Substitutions in a minibinder against pyridoxal phosphate homeostasis protein

The target is the pyridoxal phosphate homeostasis protein from Eubacteriales, possibly a single domain of it. The site is formed mostly by loops and is addressed by an 86-residue minibinder with three helices. All structures and effects on binding described here are computed rather than measured.

Target sequence: MTAQIPQNIAQVFQRMEEAKVQAGRTDTVRLIAATKTQSPEIIDLAAQYGVKEVGENRVQELKDKFPAVSSDLKWHFIGQLQVNKVKYILEQVVMIHSLDRIALAQEIEKRAAKAGLVMPVLVQVNIGREMGKGGVAPDEVESFIRQIAPYEHLSVQGLMAVPPAVPESEQARPYFKAMREMLLALRDKQIPHIQMRELSIGMSHDYEVAIQEGATMVRVGSAIFGKRNYLV

Starting binder sequence: HFSGSSEIEKIEKILKKILFKIYKKILDAVNILRQAIKKRLDETNGEGEEGEILSKLFDELQLDIQESLYDDMEVLYEKLKKKIRQ

Folding the sequences together gives this model.
């Protein structure tokens, strides 16, 4: 597993570039390495081979790993964020991708104001309308964004989604298209203080399709760090 | 024990679909549980002994669920493909 990480990173970058060429894109697509369960040593190894941005799913793990990783990385929070844990990560992360409720927005606003910072956020959308999944319902996204637009210490910069699980990556394409259309429609409304520039979609299974459909950030874990072998 | 490349490929496709449906149901169940815990944490602001237990449980159930399920399914699928082709 560890011996393959440098080659895996190179392959992910290669496939990202190929997906951009196929879509006629020349803009930057950011790789966010999903580092949940990875040791600080493994994260530093990934940084040696070109990873510049990492994403963590759990506050305690981020809190423990942030001071232990020596590389100069941009840290994102990409998991579901508990309201009572916002205070532990605001000065460490460059972006929270998982904003999906007013209670969370209020806590981020309060804590960012106290710390004298403006927190970049993405609104997570439940694009597949899955009953047990987090995220704002698609028909409620505009209303939610308008409610938080006056928050001076949030910087809403775009959208994030984890679409329904599908057996083949091509089957994720309609969800990614819908997310891009939503991003553009919201941008066209010119909501004050809102920037609809970023689209965080695509993971190890489907990041090439996501890039073809307009992703500006992809969140890749097992394609870099190897598959977790729960069945061994 | 199956033979014939076209027949084997059809069986493998059906197996992948069935396996995927099983993993999807597990994902849905875990997501429902995590949402219930998240709602309780919001209601209690994560305070007290219950809040500490639920907070830890919520984080442990995170599992990176969707990407992990793809990986688990693919590992199991590859093992089953090998048995079919034997």
């Amino acid at each position: 597993m560890t011996a393959q990480i440098p080659q895996n990173i190179a392959q992910v970058f290669q496939r990202m570039e190929e997906a951009k060429v196929q879509a006629g894109r020349t803009d930057t697509v950011r790789l966010i390495a999903a580092t949940k369960t990875q040791s600080p040593e493994i994260i530093d190894l990934a940084a040696q081979y070109g990873v510049k941005e990492v994403g963590e799913n759990r506050v305690q793990e981020l809190k423990d790993k942030f001071p232990a990783v020596s590389s100069d990385l941009k840290w994102h929070f990409i998991g579901q964020l508990q309201v009572n844990k916002v205070k532990y990560i605001l000065e460490q992360v460059v972006m929270i991708h998982s904003l999906d409720r007013i209670a969370l927005a209020q806590e981020i606003e309060k804590r960012a104001a106290k710390a004298g910072l403006v927190m970049p956020v993405l609104v997570q959308v439940n694009i597949g309308r899955e009953m047990g999944k987090g995220g704002v319902a698609p028909d409620e996204v505009e209303s939610f964004i308008r409610q938080i637009a006056p928050y001076e210490h949030l910087s809403v910069q775009g959208l994030m989604a984890v679409p329904p699980a599908v057996p083949e990556s091509e089957q994720a394409r309609p969800y990614f298209k819908a997310m891009r259309e939503m991003l553009l429609a919201l941008r066209d409304k010119q909501i004050p203080h809102i920037q609809m520039r970023e689209l965080s979609i695509g993971m190890s299974h489907d990041y090439e399709v996501a890039i073809q459909e307009g992703a500006t950030m992809v969140r890749v874990g097992s394609a870099i760090f190897g598959k977790r072998n729960y069945l061994v | 024990h199956f033979s014939g490349s076209s027949e084997i490929e059809k069986i493998e496709k059906i197996l992948k679909k069935i396996l995927f449906k099983i993993y999807k149901k597990i994902l849905d169940a875990v997501n429902i549980l995590r949402q219930a815990i998240k709602k309780r944490l919001d209601e209690t602001n994560g305070e007290g002994e219950e809040g500490e237990i639920l907070s830890k449980l919520f984080d442990e159930l995170q599992l990176d669920i969707q990407e992990s399920l793809y990986d688990d399914m693919e590992v199991l699928y590859e093992k089953l493909k090998k048995k079919i082709r034997q």

The site includes the basic target residues K36, R58, R101, K133 and K227, the polar Q80, Q82 and S222, and a largely nonpolar stretch from P163 to P167. Each step below modifies the running best, initially the starting binder, and is compared with it.

Step 1 combines D42S and L63R. Binder D42, in helix 1, lies against target R101 and forms a salt bridge with it, while L63, in helix 2, has no consistent partner. Given this pair, the model would expect diminished binding, and the starting design is kept. The variant cannot be placed on the target with confidence, so its contacts are unknown. Losing an acid and adding a base may both be unfavorable at so basic a site, but their effects cannot be separated.

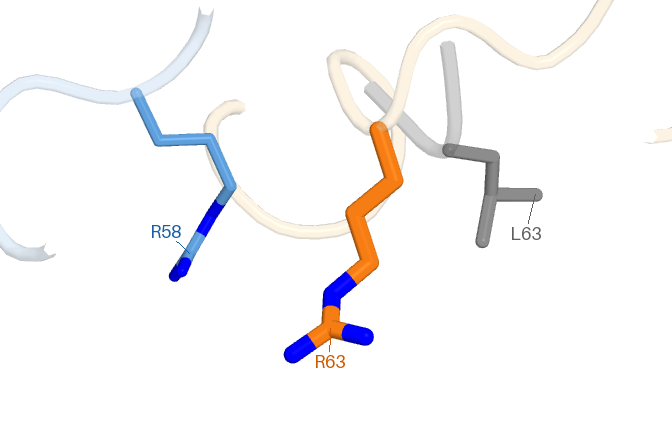
Close-up of L63R near target R58, with the old side chain in gray, the new one in orange and target residues in blue. Throughout, dashed lines are the polar contacts of just the one model drawn; the discussion ignores those that don't recur across predictions.

Step 2 makes the substitution S68D in helix 3, where the serine rests against target Y230. The variant is predicted to gain affinity and becomes the running best. D68 forms a salt bridge with target K36 and lies against R228. Elsewhere, binder D72 pairs with R228 and binder Y23 meets target A165. A carboxylate probably suits these basic neighbors, although the added contacts elsewhere may share in the gain.

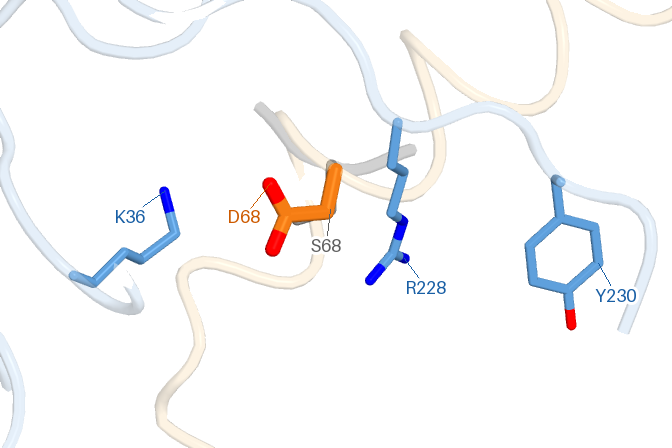
Close-up of S68D with target K36, R228 and Y230.

Step 3 pairs F20Y with L27K in helix 1. Binder F20 covers target A165, V166 and P167, and L27 only grazes A165. The model suggests that this variant should bind far less tightly than the running best, and it is dropped. Y20 covers the same residues, but K27 brings a positive charge close to target K133. Binder N31 loses touch with target G132, and Q62 no longer rests on G79 and Q80. Charge repulsion is a plausible cause, though the added hydroxyl at position 20 could also contribute.

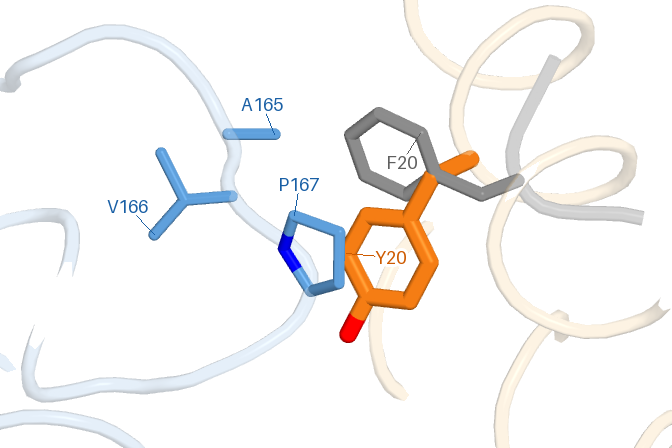
Close-up of F20Y with target A165, V166 and P167.

Step 4 introduces L69R and V75P in helix 3. Binder L69 brushes target R228, and V75 lightly touches K227, R228 and N229. With these changes, the binder is predicted to engage the target much less readily, and neither is retained. R69 finds no stable partner, while P75 lies against target Y230. The Y23 contact with A165 disappears, as do the salt bridge from binder E60 to target R58 and the hydrogen bond from binder Q66 to target K133. Proline may distort the helix, and arginine may be unwelcome near a basic loop.

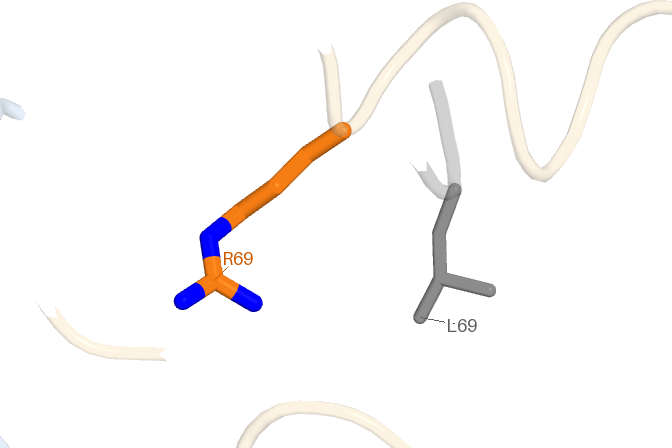
Close-up of L69R, with no target residue near enough to be drawn.

Step 5 tests Q62Y in helix 2. The glutamine sits against target G79 and Q80 and hydrogen-bonds to the Q80 backbone. For this substitution the model expects weaker binding, so Q62 stays. The tyrosine instead contacts target K36, N57 and R58, with a hydrogen bond to N57. Other contacts rearrange: binder S55 bonds to target N84 in place of K85, and E60 loses R58. The bulky ring apparently does not make up for the backbone bond that the slimmer amide provides.

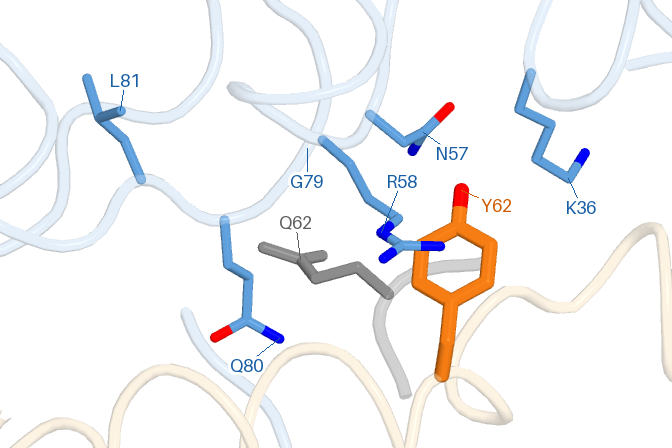
Close-up of Q62Y with target K36, N57, R58, G79, Q80 and L81.

Step 6 examines F20H, replacing the helix 1 phenylalanine that lies over target A165, V166 and P167. The variant suffers a large predicted loss of affinity and is set aside. Histidine touches the same residues and adds a hydrogen bond to the V166 backbone. Binder Y70 shifts its backbone partner from P167 to V166, and Y23 leaves A165. This patch likely favors a nonpolar ring over an extra hydrogen bond, a reading also consistent with step 3.

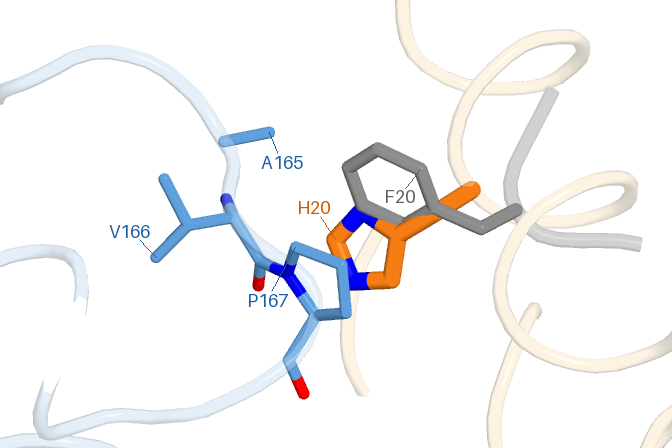
Close-up of F20H with target A165, V166 and P167.

Step 7 makes K16Y in helix 1, where the lysine forms a salt bridge with target E168. By the model's estimate, the variant should bind more tightly than the running best, which it replaces. Y16 rests on target P167 and hydrogen-bonds to its backbone. Aromatic rings pack well against proline, and extending the coverage next to binder F20 is probably worth more than a salt bridge from a flexible lysine.

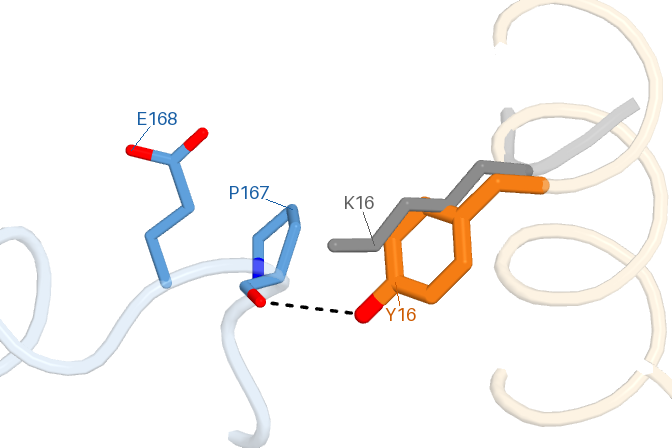
Close-up of K16Y with target P167 and E168.

Step 8 introduces Q35L in helix 1. The glutamine contacts target G132 and hydrogen-bonds to the backbone of G134. So altered, the binder is expected to bind less readily, and the change is discarded. Leucine lies against target M131 and G132 but cannot form that bond. Further along the helix, binder K38 loses its hydrogen bond to Q80, L41 its contact with Q82, and D42 its salt bridge with R101. The polar side chain may help seat helix 1 against this glycine-rich loop.

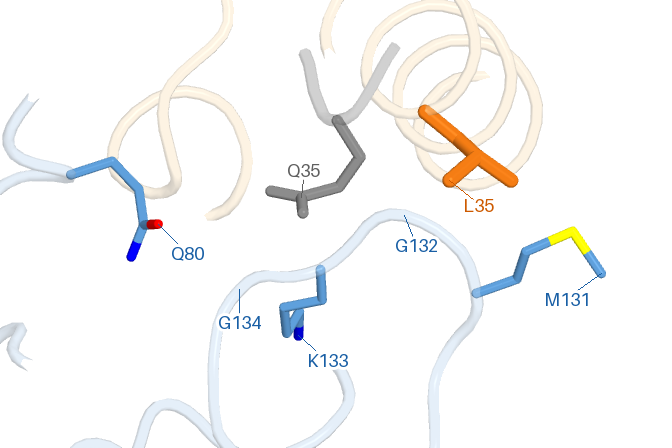
Close-up of Q35L with target Q80 and the loop from M131 to G134.

Step 9 tests L69I in helix 3, at a leucine that makes only glancing contact with target R228. The model anticipates diminished binding, and leucine is kept. I69 has no lasting target contact. Binder E67 gains hydrogen bonds to target S222 but leaves M203, while Y70 gains and Y23 loses contact with A165. These exchanges do not clearly explain the result. Isoleucine, branched close to the backbone, may fit the helix less well.

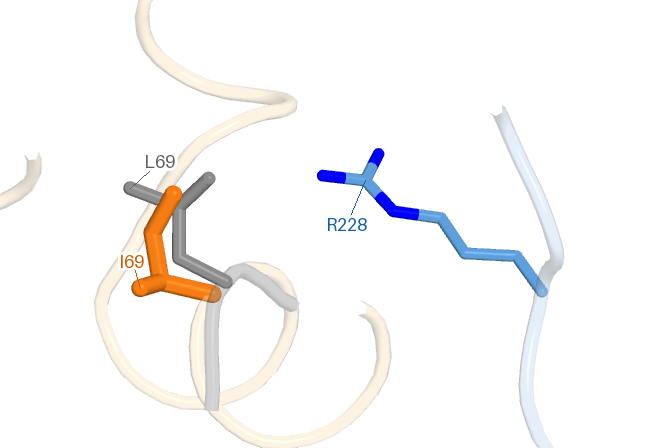
Close-up of L69I with target R228.

Step 10 combines D64W and Q66N. Binder D64, in the loop between helices 2 and 3, touches target K36 and N57. Q66, in helix 3, hydrogen-bonds to target K133 and the P163 backbone and lies against A165. The variant is predicted to lose much of its affinity and is not carried forward. The binder shifts on the target, and neither new residue holds a contact. D68 also loses K36, and binder D71 loses its hydrogen bond to target H205. Asparagine may be too short to reach the glutamine's partners, but the bulky tryptophan could also drive the shift.

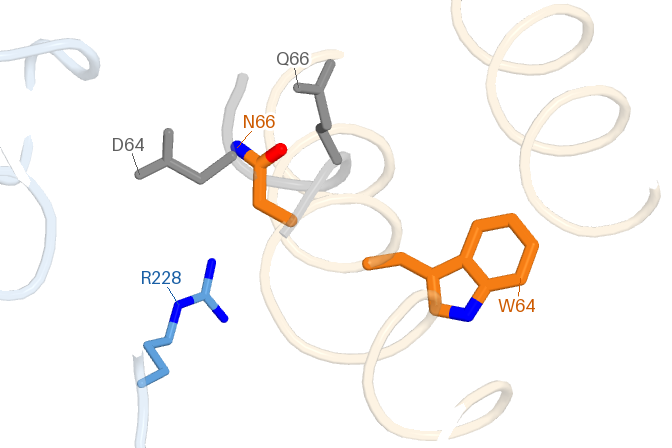
Close-up of Q66N and D64W near target R228, with the old binder overlaid on the new pose.

Step 11 makes V75Y in helix 3, where the valine now rests against target K227. In the prediction, this variant binds less tightly than the running best, so V75 remains. The tyrosine lies against target Y230, and binder D72 gains packing and hydrogen bonds with the same residue. The added contacts do not explain the decline, although giving up the valine's fit against K227 may matter.

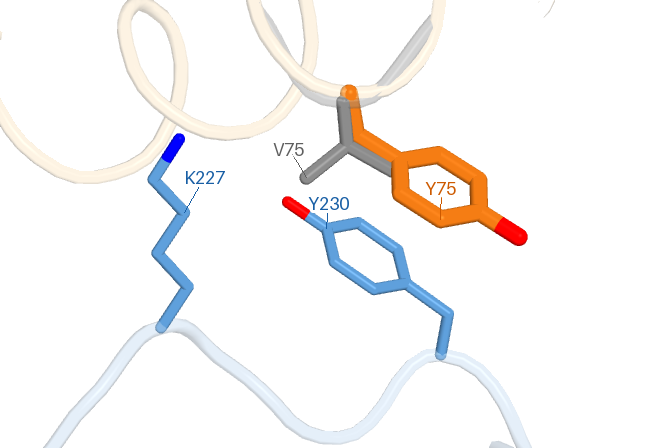
Close-up of V75Y with target K227 and Y230.

Step 12 tests F58Y in helix 2, at a phenylalanine lying across target Q80 and Q82. With the added hydroxyl, the binder is expected to associate less readily, and F58 is retained. The tyrosine keeps those contacts, but binder K38 loses its hydrogen bond to Q80 and L41 no longer touches Q82. The hydroxyl may crowd the neighboring helix 1 residues without gaining a bond of its own.

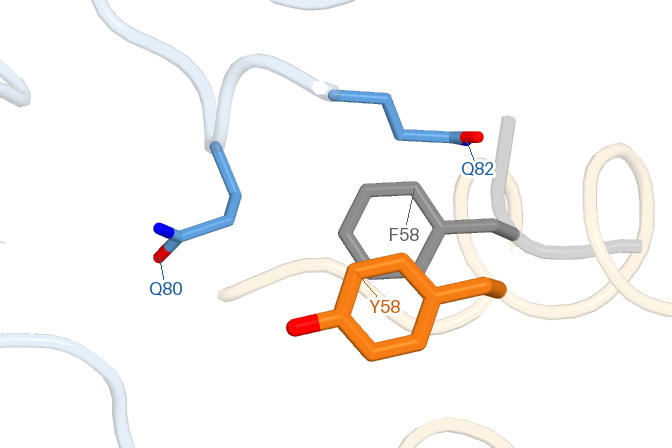
Close-up of F58Y with target Q80 and Q82.

Step 13 pairs D42W in helix 1 with D68W in helix 3. Binder D42 forms a salt bridge with target R101, and D68 pairs with K36 and R228. Given these substitutions, the model would expect greatly diminished binding, and both are rejected. W42 lies against target Q82 and R101, whereas W68 only skims K36 and Y230. Binder E67 takes up a salt bridge with K36, but K38 loses its bonds to target Q80 and D100. Lost charge pairing and added bulk are likely causes, and neither position can be singled out.

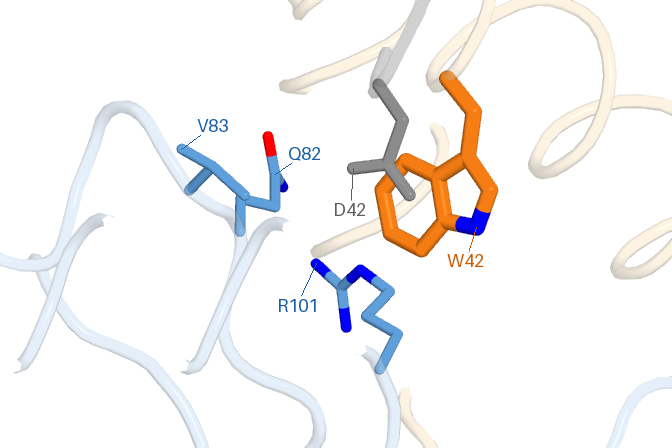
Close-up of D42W with target Q82, V83 and R101.

Step 14 introduces D64F and I65T in the loop between helices 2 and 3. Binder D64 contacts target K36 and N57, while I65 has no regular partner. The variant gains predicted affinity and becomes the running best. F64 only brushes target R228 and Y230, and T65 lightly touches K36 and N57. Elsewhere, the backbone of binder N45 bonds to target N84, and E67 gains hydrogen bonds to S222. Such faint direct contacts suggest an indirect benefit, perhaps through the shape of the loop, which cannot be assigned to either substitution.

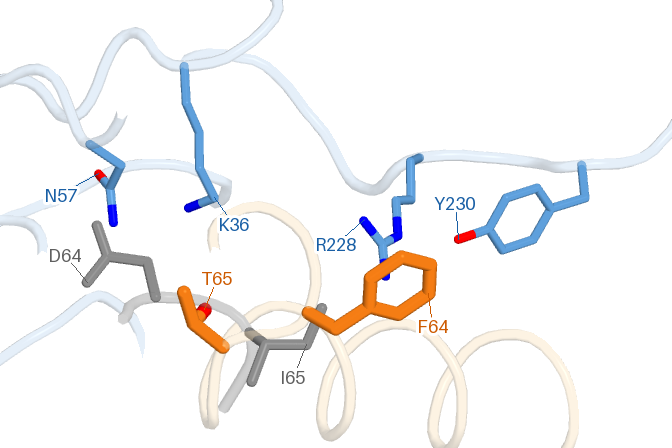
Close-up of D64F and I65T with target K36, N57, R228 and Y230, with the old binder overlaid on the new pose.

Step 15 makes D68S, restoring the starting residue in helix 3. The aspartate forms a salt bridge with target K36 and lies against R228. The variant is expected to bind about as well as the running best, which stays unchanged. S68 hydrogen-bonds to R228, and binder T65 settles against K36. These contacts may compensate for the salt bridge, suggesting that the advantage of aspartate in step 2 depends on the neighboring loop.

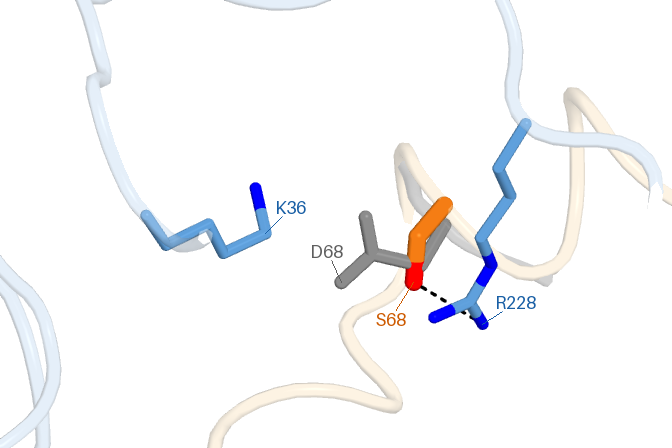
Close-up of D68S with target K36 and R228.

The best design overall comes from step 14 and carries K16Y, D64F, I65T and S68D. It is predicted to bind far better than the starting design, and its interface is modelled with confidence.

Final binder sequence: HFSGSSEIEKIEKILYKILFKIYKKILDAVNILRQAIKKRLDETNGEGEEGEILSKLFDELQLFTQEDLYDDMEVLYEKLKKKIRQ

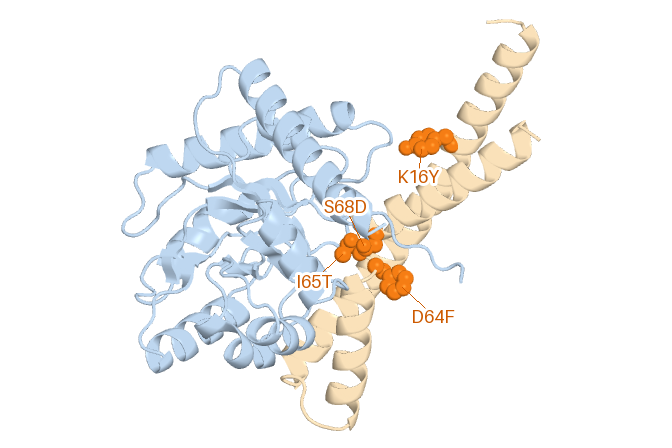
The final complex, with the target in pale blue, the binder in pale orange and the side chains that differ from the start as orange spheres.

The predictions favor aromatic coverage of the target's A165 to P167 stretch, with tyrosine at binder position 16 and phenylalanine at 20, and another phenylalanine at 58 over target Q80 and Q82. They favor glutamine at 35 and 62 beside the target's loop backbones, leucine at 69 and valine at 75. Position 68 accepts aspartate or, with F64 and T65 in the loop, serine. Binder D42 against target R101 and Q66 against K133 and P163 appear worth keeping, though each is altered only in paired substitutions. The modelled interface also relies on unvaried acids in helix 3, with E67 and D71 bonding to target S222, D72 to R228 and E74 to K227.

The predictions disfavor more polar rings at 20 and 58, and tyrosine at 62 or 75, even where contacts are added. Less certainly, because the evidence comes from pairs, they argue against new positive charges near this basic site, proline within helix 3, and tryptophan in place of the interface aspartates.